Q: The target is the head-to-tail stopper from Caudoviricetes, with this sequence: MSGSMRLHNPGQFEQVFDTAGHVLAGGESRVVTETDDYTDTLISRGVILSSPAEPSLIARRKKTTPQAGTTEGN

The starting design is an 86-residue minibinder: DLALFRALGVSRDELLMAIYEKIREEMKKYGERLSLRDAVRIARDVIRERYGNTLSPSQIKMVLMAILDTVNEIYMRLKAEYEANN

Folding the sequences together gives this model.
């Protein structure tokens, strides 16, 4: 669930994005699997951008009813 | 984060000066091979060296988080100066 996310550095200079010292080059995007509070702060401030790397739970498969043809209503 | 530094007994200015000097020294030695990740490691090591007897690992991480913007800026400035002189 915590899944991957894609981080993007829209600036032109290197940006460290967590306290472990991982870095995005200017203009770089990278799929990451873990972040820390510093990363979250940068995202909140708009210094780096994030997006889902995969459709997480939207990836819920239709658990409701995957039925074909029983009824078309609703 | 003045309250954090005061509560932890950390002098922000002295810490940042020590970090700046250490990154500068390492940049002279390694030049372009010194990465921003190295600068973050240096900053963490300086915090640990100066305060490791009084701060827990999580407190060291809090201090690092509080100055990491400045560490990034220090590195970028020193890298630019190095490139201009070499």
């Amino acid at each position: 669930m915590s899944g991957s996310m894609r981080l993007h550095n829209p600036g032109q200079f290197e940006q460290v994005f967590d306290t472990a010292g991982h870095v995005l080059a200017g203009g770089e995007s990278r799929v990451v699997t873990e972040t820390d509070d510093y990363t979250d702060t940068l995202i909140s401030r708009g210094v780096i951008l994030s997006s889902p790397a995969e459709p997480s739970l939207i990836a819920r498969r239709k658990k409701t009813t995957p039925q074909a043809g029983t009824t078309e209503g609703n | 984060d003045l309250a954090l530094f005061r509560a932890l007994g950390v002098s922000r200015d002295e810490l940042l000066m020590a970090i700046y000097e250490k990154i500068r020294e390492e940049m002279k030695k390694y030049g372009e091979r010194l990465s921003l990740r190295d600068a973050v490691r240096i900053a963490r090591d300086v915090i640990r060296e100066r305060y490791g007897n009084t701060l827990s690992p999580s407190q060291i991480k809090m201090v690092l988080m509080a100055i990491l913007d400045t560490v990034n800026e220090i590195y970028m400035r020193l890298k630019a100066e190095y490139e201009a002189n070499n």

A: All structures and binding outcomes here are computed rather than measured.

Q: Were the binder to carry K61->Q, how would it fare against its parent, the starting design?

A: It is predicted to bind worse. K61, on binder helix 4, rests against T19 in a target loop. Glutamine keeps that contact and adds a hydrogen bond to T19, so the contacts alone don't explain the drop. Losing a positive charge near the target's acidic D36 may cost more than the new bond returns.

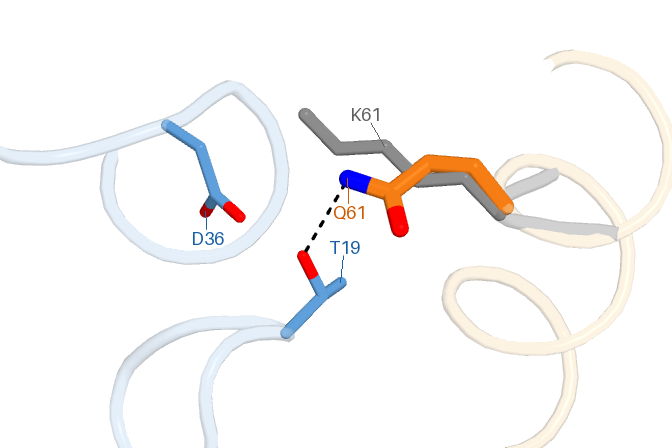
K61->Q, with the old side chain in gray, the new one in orange, and target residues T19 and D36 in blue. Each close-up shows one of several predicted models, with close polar atoms joined by dashes; only those that persist from model to model count as bonds in the text.

Q: If the binder carried R37->Q/K61->Q/N72->Q, would binding get stronger?

A: No, it is expected to weaken. Binder N72 hydrogen-bonds to target Q15 and to the backbone of E14 and V16. The longer glutamine loses the E14 bond, and binder V40 loses touch with target V16. New hydrogen bonds from Q37 to the target's A20 backbone and from Q61 to T19 apparently don't compensate. K61->Q is unfavorable alone, so the other changes' share is unclear.

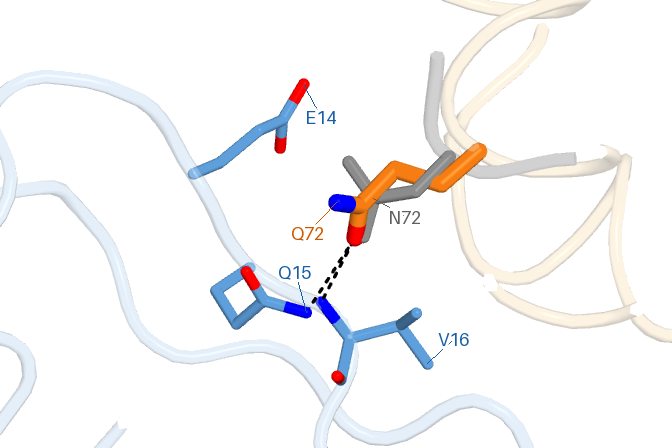
N72->Q beside target residues E14, Q15 and V16.

Q: If R37->I were the only difference from the parent, would binding remain the same?

A: No, predicted binding falls sharply. R37, on binder helix 3, lies against target G21, while the variant has no reliable placement on the target. Glycine leaves the loop's backbone exposed, and a long, flexible arginine may cover it in a way that a short, branched isoleucine cannot.

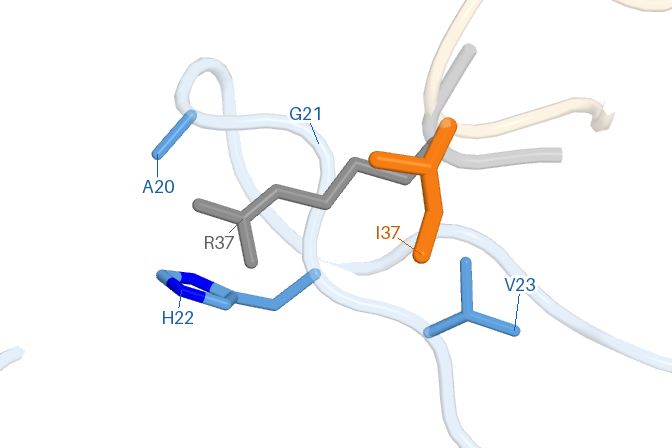
R37->I beside target residues A20, G21, H22 and V23.

Q: How would L64->F/L68->F/K79->L fare against the parent?

A: Likely far worse, with no trustworthy model of the complex. In the parent, L64 touches target T19, L68 nestles among target V16, T19 and Y38, and K79 forms a salt bridge with target E14. The aromatic rings may overcrowd the leucines' space, and leucine at 79 cannot pair with a charge, but these effects can't be separated.

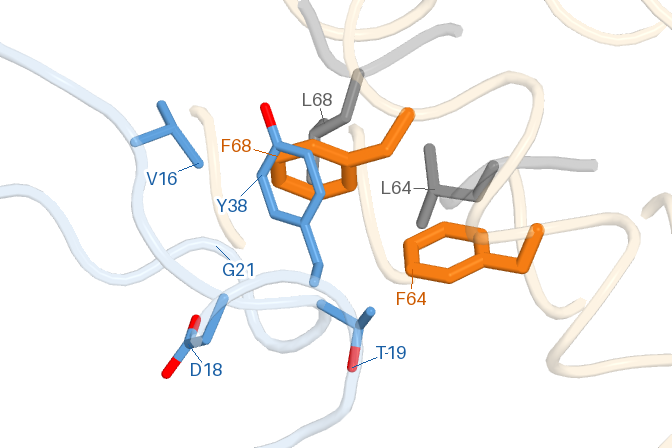
L64->F/L68->F with target residues V16, D18, T19, G21 and Y38.

Q: Would L36->I/R37->K/K61->I strengthen binding?

A: No, it is predicted to weaken greatly, and the bound arrangement becomes uncertain. Binder L36 lies across target E14, Q15, V16 and V23, while R37 and K61 meet target G21 and T19. The first two changes look conservative, yet they move a branch point and shorten a charged side chain, and the third removes a charge. Any of them could contribute.

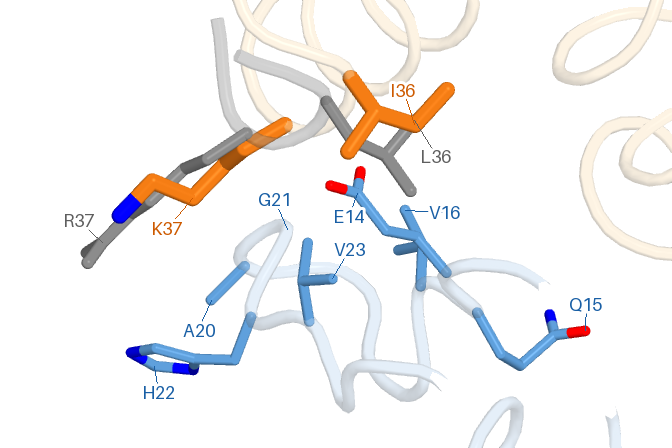
L36->I/R37->K with target residues E14 to V16 and A20 to V23.

Q: With L68->F/Y75->L/M76->K, would binding stay the same?

A: No, computed binding drops steeply, leaving no dependable picture of the new contacts. In the parent, M76 leans on target E14 and Y75 only grazes it. This variant again puts a ring where binder L68 meets target V16, T19 and Y38, which makes crowding a suspect without isolating it.

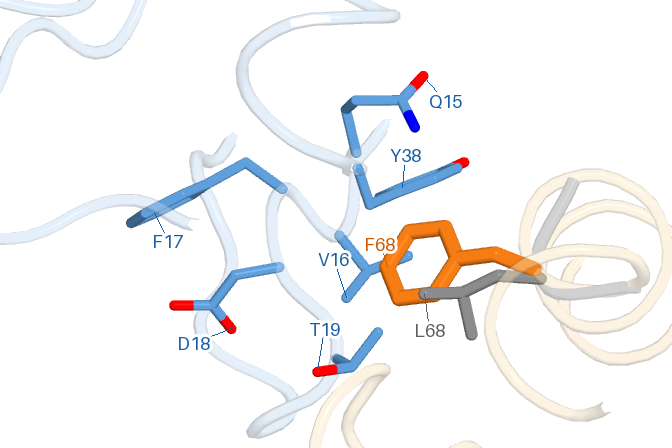
L68->F, overlaid on the parent's pose, with target residues Q15 to T19 and Y38.

Q: Were the binder to carry R44->Y, how would it compare?

A: Likely far worse than the parent. R44 reaches from binder helix 3 to hydrogen-bond with the backbone of target T19, and with tyrosine no clear binding position emerges. Arginine's flexible chain and hydrogen-bond donors suit an exposed backbone, and a rigid ring probably cannot put its hydroxyl in the same place.

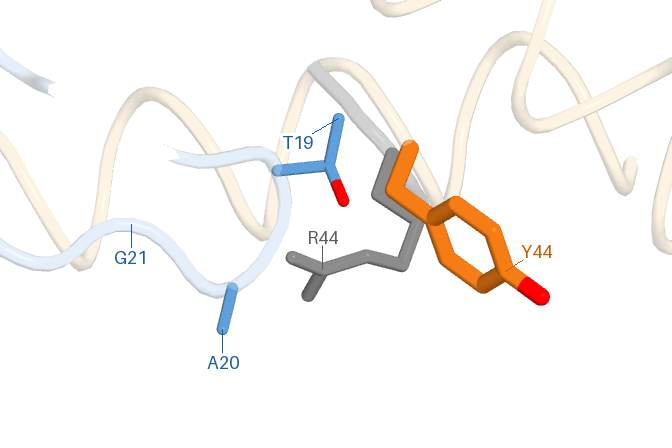
R44->Y beside target residues T19, A20 and G21.

Q: If the binder carried K61->D, would it bind more strongly?

A: No, it is expected to bind much more weakly. Lysine's contact with target T19 gives way to a complex too uncertain to read. Aspartate is short and negative, so it plausibly both loses reach and is repelled by the target's D36.

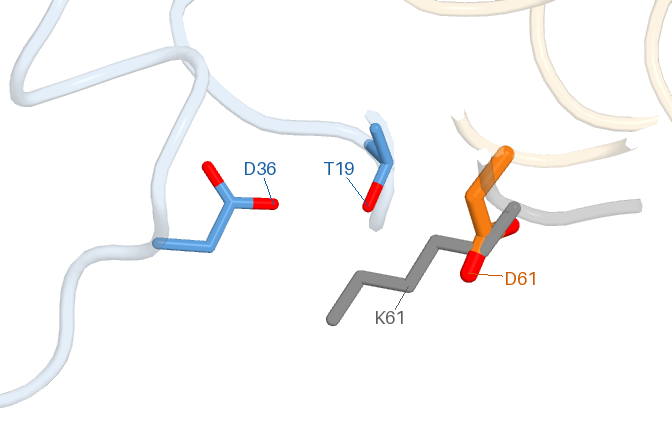
K61->D beside target residues T19 and D36.

Q: If K61->I were the only change, would binding hold steady?

A: No, a large decrease is predicted, with no settled fit to the target. Isoleucine adds no negative charge, so repulsion cannot explain every loss here. Since glutamine costs less than aspartate or isoleucine, the spot beside target T19 seems to prefer a long, flexible side chain with a polar tip.

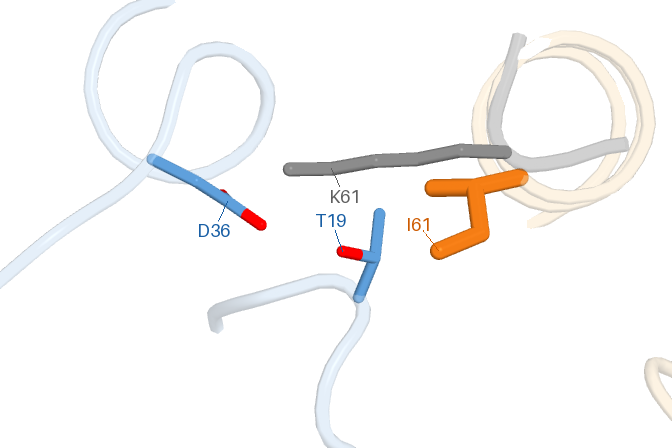
K61->I, overlaid on the parent's pose, with target residues T19 and D36.

Q: How would M76->N fare relative to the parent?

A: Likely better, and this variant becomes the new parent. Methionine on binder helix 4 simply rests against target E14, whereas asparagine hydrogen-bonds to that residue's backbone. Loops often leave backbone groups free to pair, and satisfying one with a small amide may explain the gain.

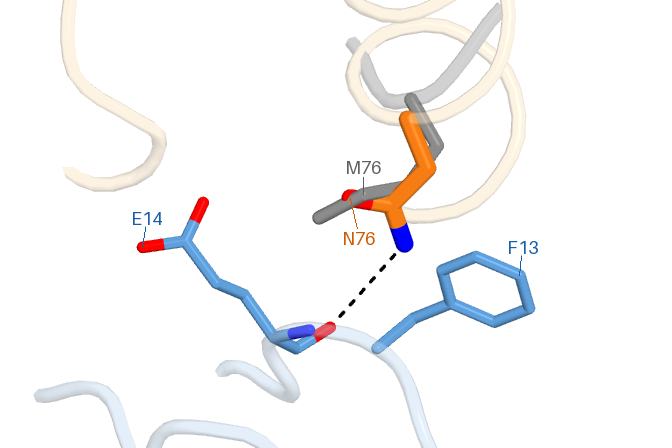
M76->N beside target residues F13 and E14.

Q: Would adding R44->L/M65->R/L68->W to this parent strengthen binding?

A: No, modelled binding weakens greatly, and the binder can't be placed with confidence. Leucine cannot make R44's hydrogen bond to the target's T19 backbone. Arginine puts a charge where M65 fits against target T19, D37 and Y38, and tryptophan is much bulkier than L68. Each is a plausible cause.

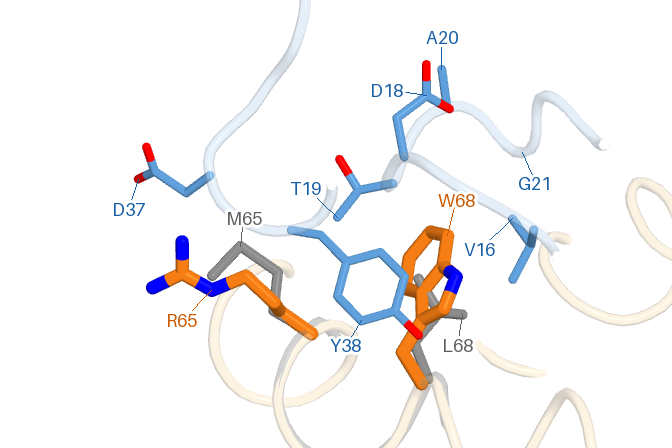
M65->R/L68->W, overlaid on the parent's pose, with target residues including V16, T19, D37 and Y38.

Q: If V46->T/I67->V/N76->L were the only differences, would binding remain the same?

A: No, it is predicted to increase, so all three changes carry forward as the parent. Binder position 76 trades its hydrogen bond to the E14 backbone for contact with target F13, whose ring suits a nonpolar leucine. Binder L64 also regains the contact with target T19 seen in the starting design.

Positions 46 and 67, on binder helices 3 and 4, make no consistent contact with the target before or after, though they could adjust how the helices sit. The F13 contact is an attractive explanation, but no single change can take the credit.

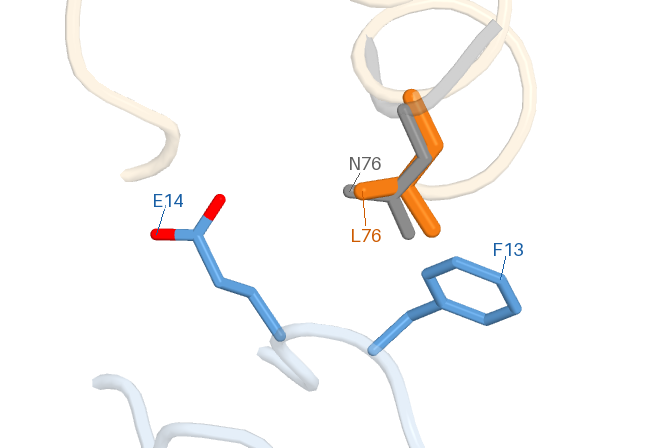
N76->L beside target residues F13 and E14.

Q: Were the binder to carry R37->M/V40->H/N72->F, how would it fare?

A: Likely far worse than the parent, with no credible bound structure. Phenylalanine cannot supply N72's hydrogen bonds to target E14, Q15 and V16. Histidine brings a larger, polar ring to where V40 meets target V16 and G21, and methionine removes R37's charge beside G21. The damage may come from any or all of these.

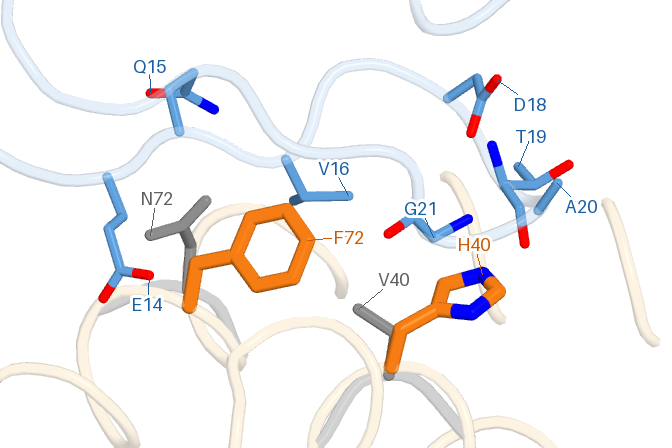
V40->H/N72->F, overlaid on the parent's pose, with target residues E14 to V16 and D18 to G21.

Q: Would M65->V/L68->I/N72->D make binding stronger?

A: No, it is expected to become much weaker, and the new contacts can't be established. Valine and isoleucine branch close to the backbone, which may spoil how binder helix 4 fits against target T19 and Y38. Aspartate keeps N72's shape but lacks its hydrogen-bond donor and brings a negative charge near target E14. Their separate effects are unknown.

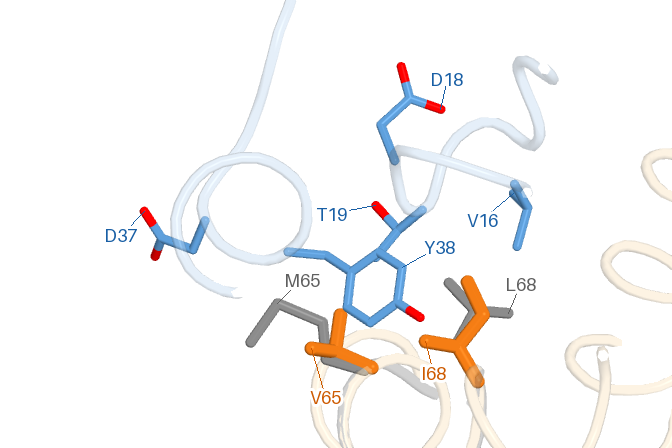
M65->V/L68->I, overlaid on the parent's pose, with target residues V16, D18, T19, D37 and Y38.

Q: With L36->F alone, would binding stay the same?

A: No, the predicted loss is large, and no convincing complex emerges. Binder L36 fits against target E14, Q15, V16 and V23. Phenylalanine is also hydrophobic, so the trouble is probably shape, with a broad, flat ring failing to settle where leucine does.

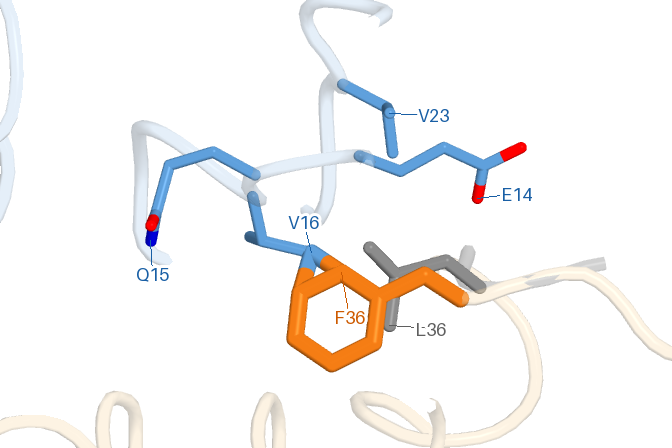
L36->F among target residues E14, Q15, V16 and V23.

Q: How would L68->S compare with the parent?

A: Likely far worse, with the binder's position left in doubt. Small, polar serine would presumably leave a gap where leucine meets target V16, T19 and Y38. Variants with phenylalanine, tryptophan or isoleucine here also fare badly, which fits a need for leucine's size and shape, although those all carry other changes.

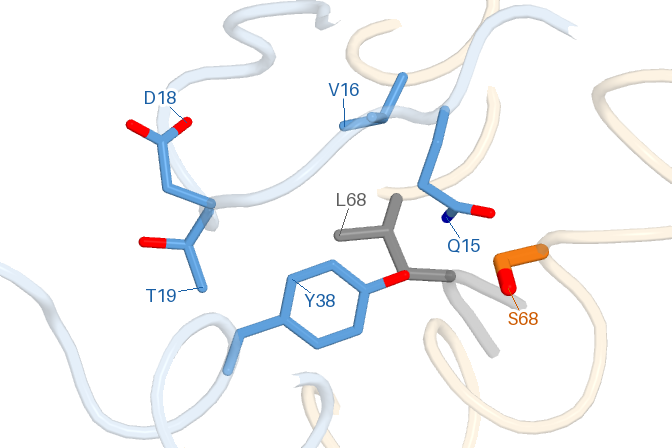
L68->S among target residues Q15, V16, D18, T19 and Y38.

Q: If the binder carried R37->I/K61->R/Y75->K, would binding get stronger?

A: No, computed binding is much weaker, with no reliable arrangement to inspect. R37->I, beside target G21, is very damaging alone in the starting design and may be enough to explain this. The variant therefore says little about arginine next to target T19, or about lysine at binder position 75 on the interface's edge.

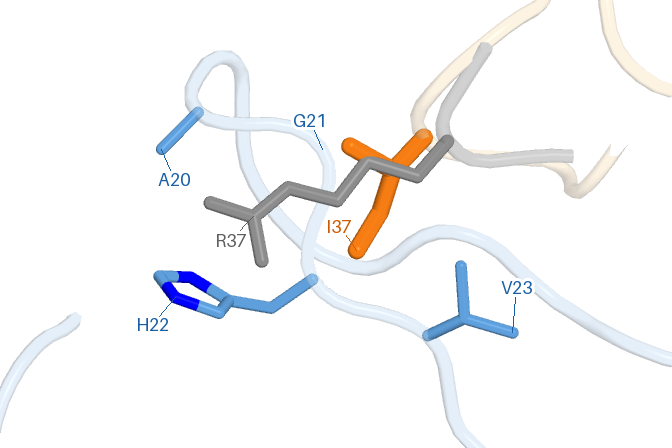
R37->I, overlaid on the parent's pose, with target residues A20, G21, H22 and V23.

Q: Which design comes out best overall?

A: The starting design with V46->T/I67->V/M76->L, reached by way of asparagine at 76. It is predicted to bind far better than the start, and its interface is modelled with confidence. Its sequence is: DLALFRALGVSRDELLMAIYEKIREEMKKYGERLSLRDAVRIARDTIRERYGNTLSPSQIKMVLMAVLDTVNEIYLRLKAEYEANN

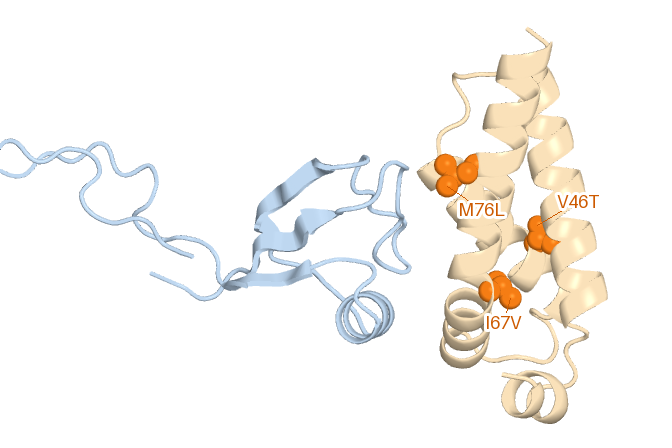
The whole final complex, with the target in pale blue, the binder in pale orange, and the side chains that differ from the start as orange spheres.

Q: What does this target want from a binder?

A: The predictions favor two helices fitted closely against the target's loop residues from F13 to V23 and the helix bearing Y38. Nonpolar contact comes from binder L36, V40, L64, M65 and L68, with the clearest case for leucine at 36 and 68. Binder R44 and N72 hydrogen-bond to the loop's backbone, and long, positive side chains are favored at 37 and 61.

Binder D69 pairs with target R45 and hydrogen-bonds to Y38, while binder K79 pairs with target E14, though no variant isolates either. Binder position 76 has room for improvement: asparagine can bond to the target's E14 backbone, and the best design sets leucine against F13.

The predictions disfavor aromatic rings at binder positions 36 and 44, isoleucine at 37 or 61, aspartate at 61 and serine at 68. Less directly, they argue against enlarging L68 or replacing N72. They also caution against judging a change by an added hydrogen bond, since glutamine at 61 gains one and is still predicted to bind worse.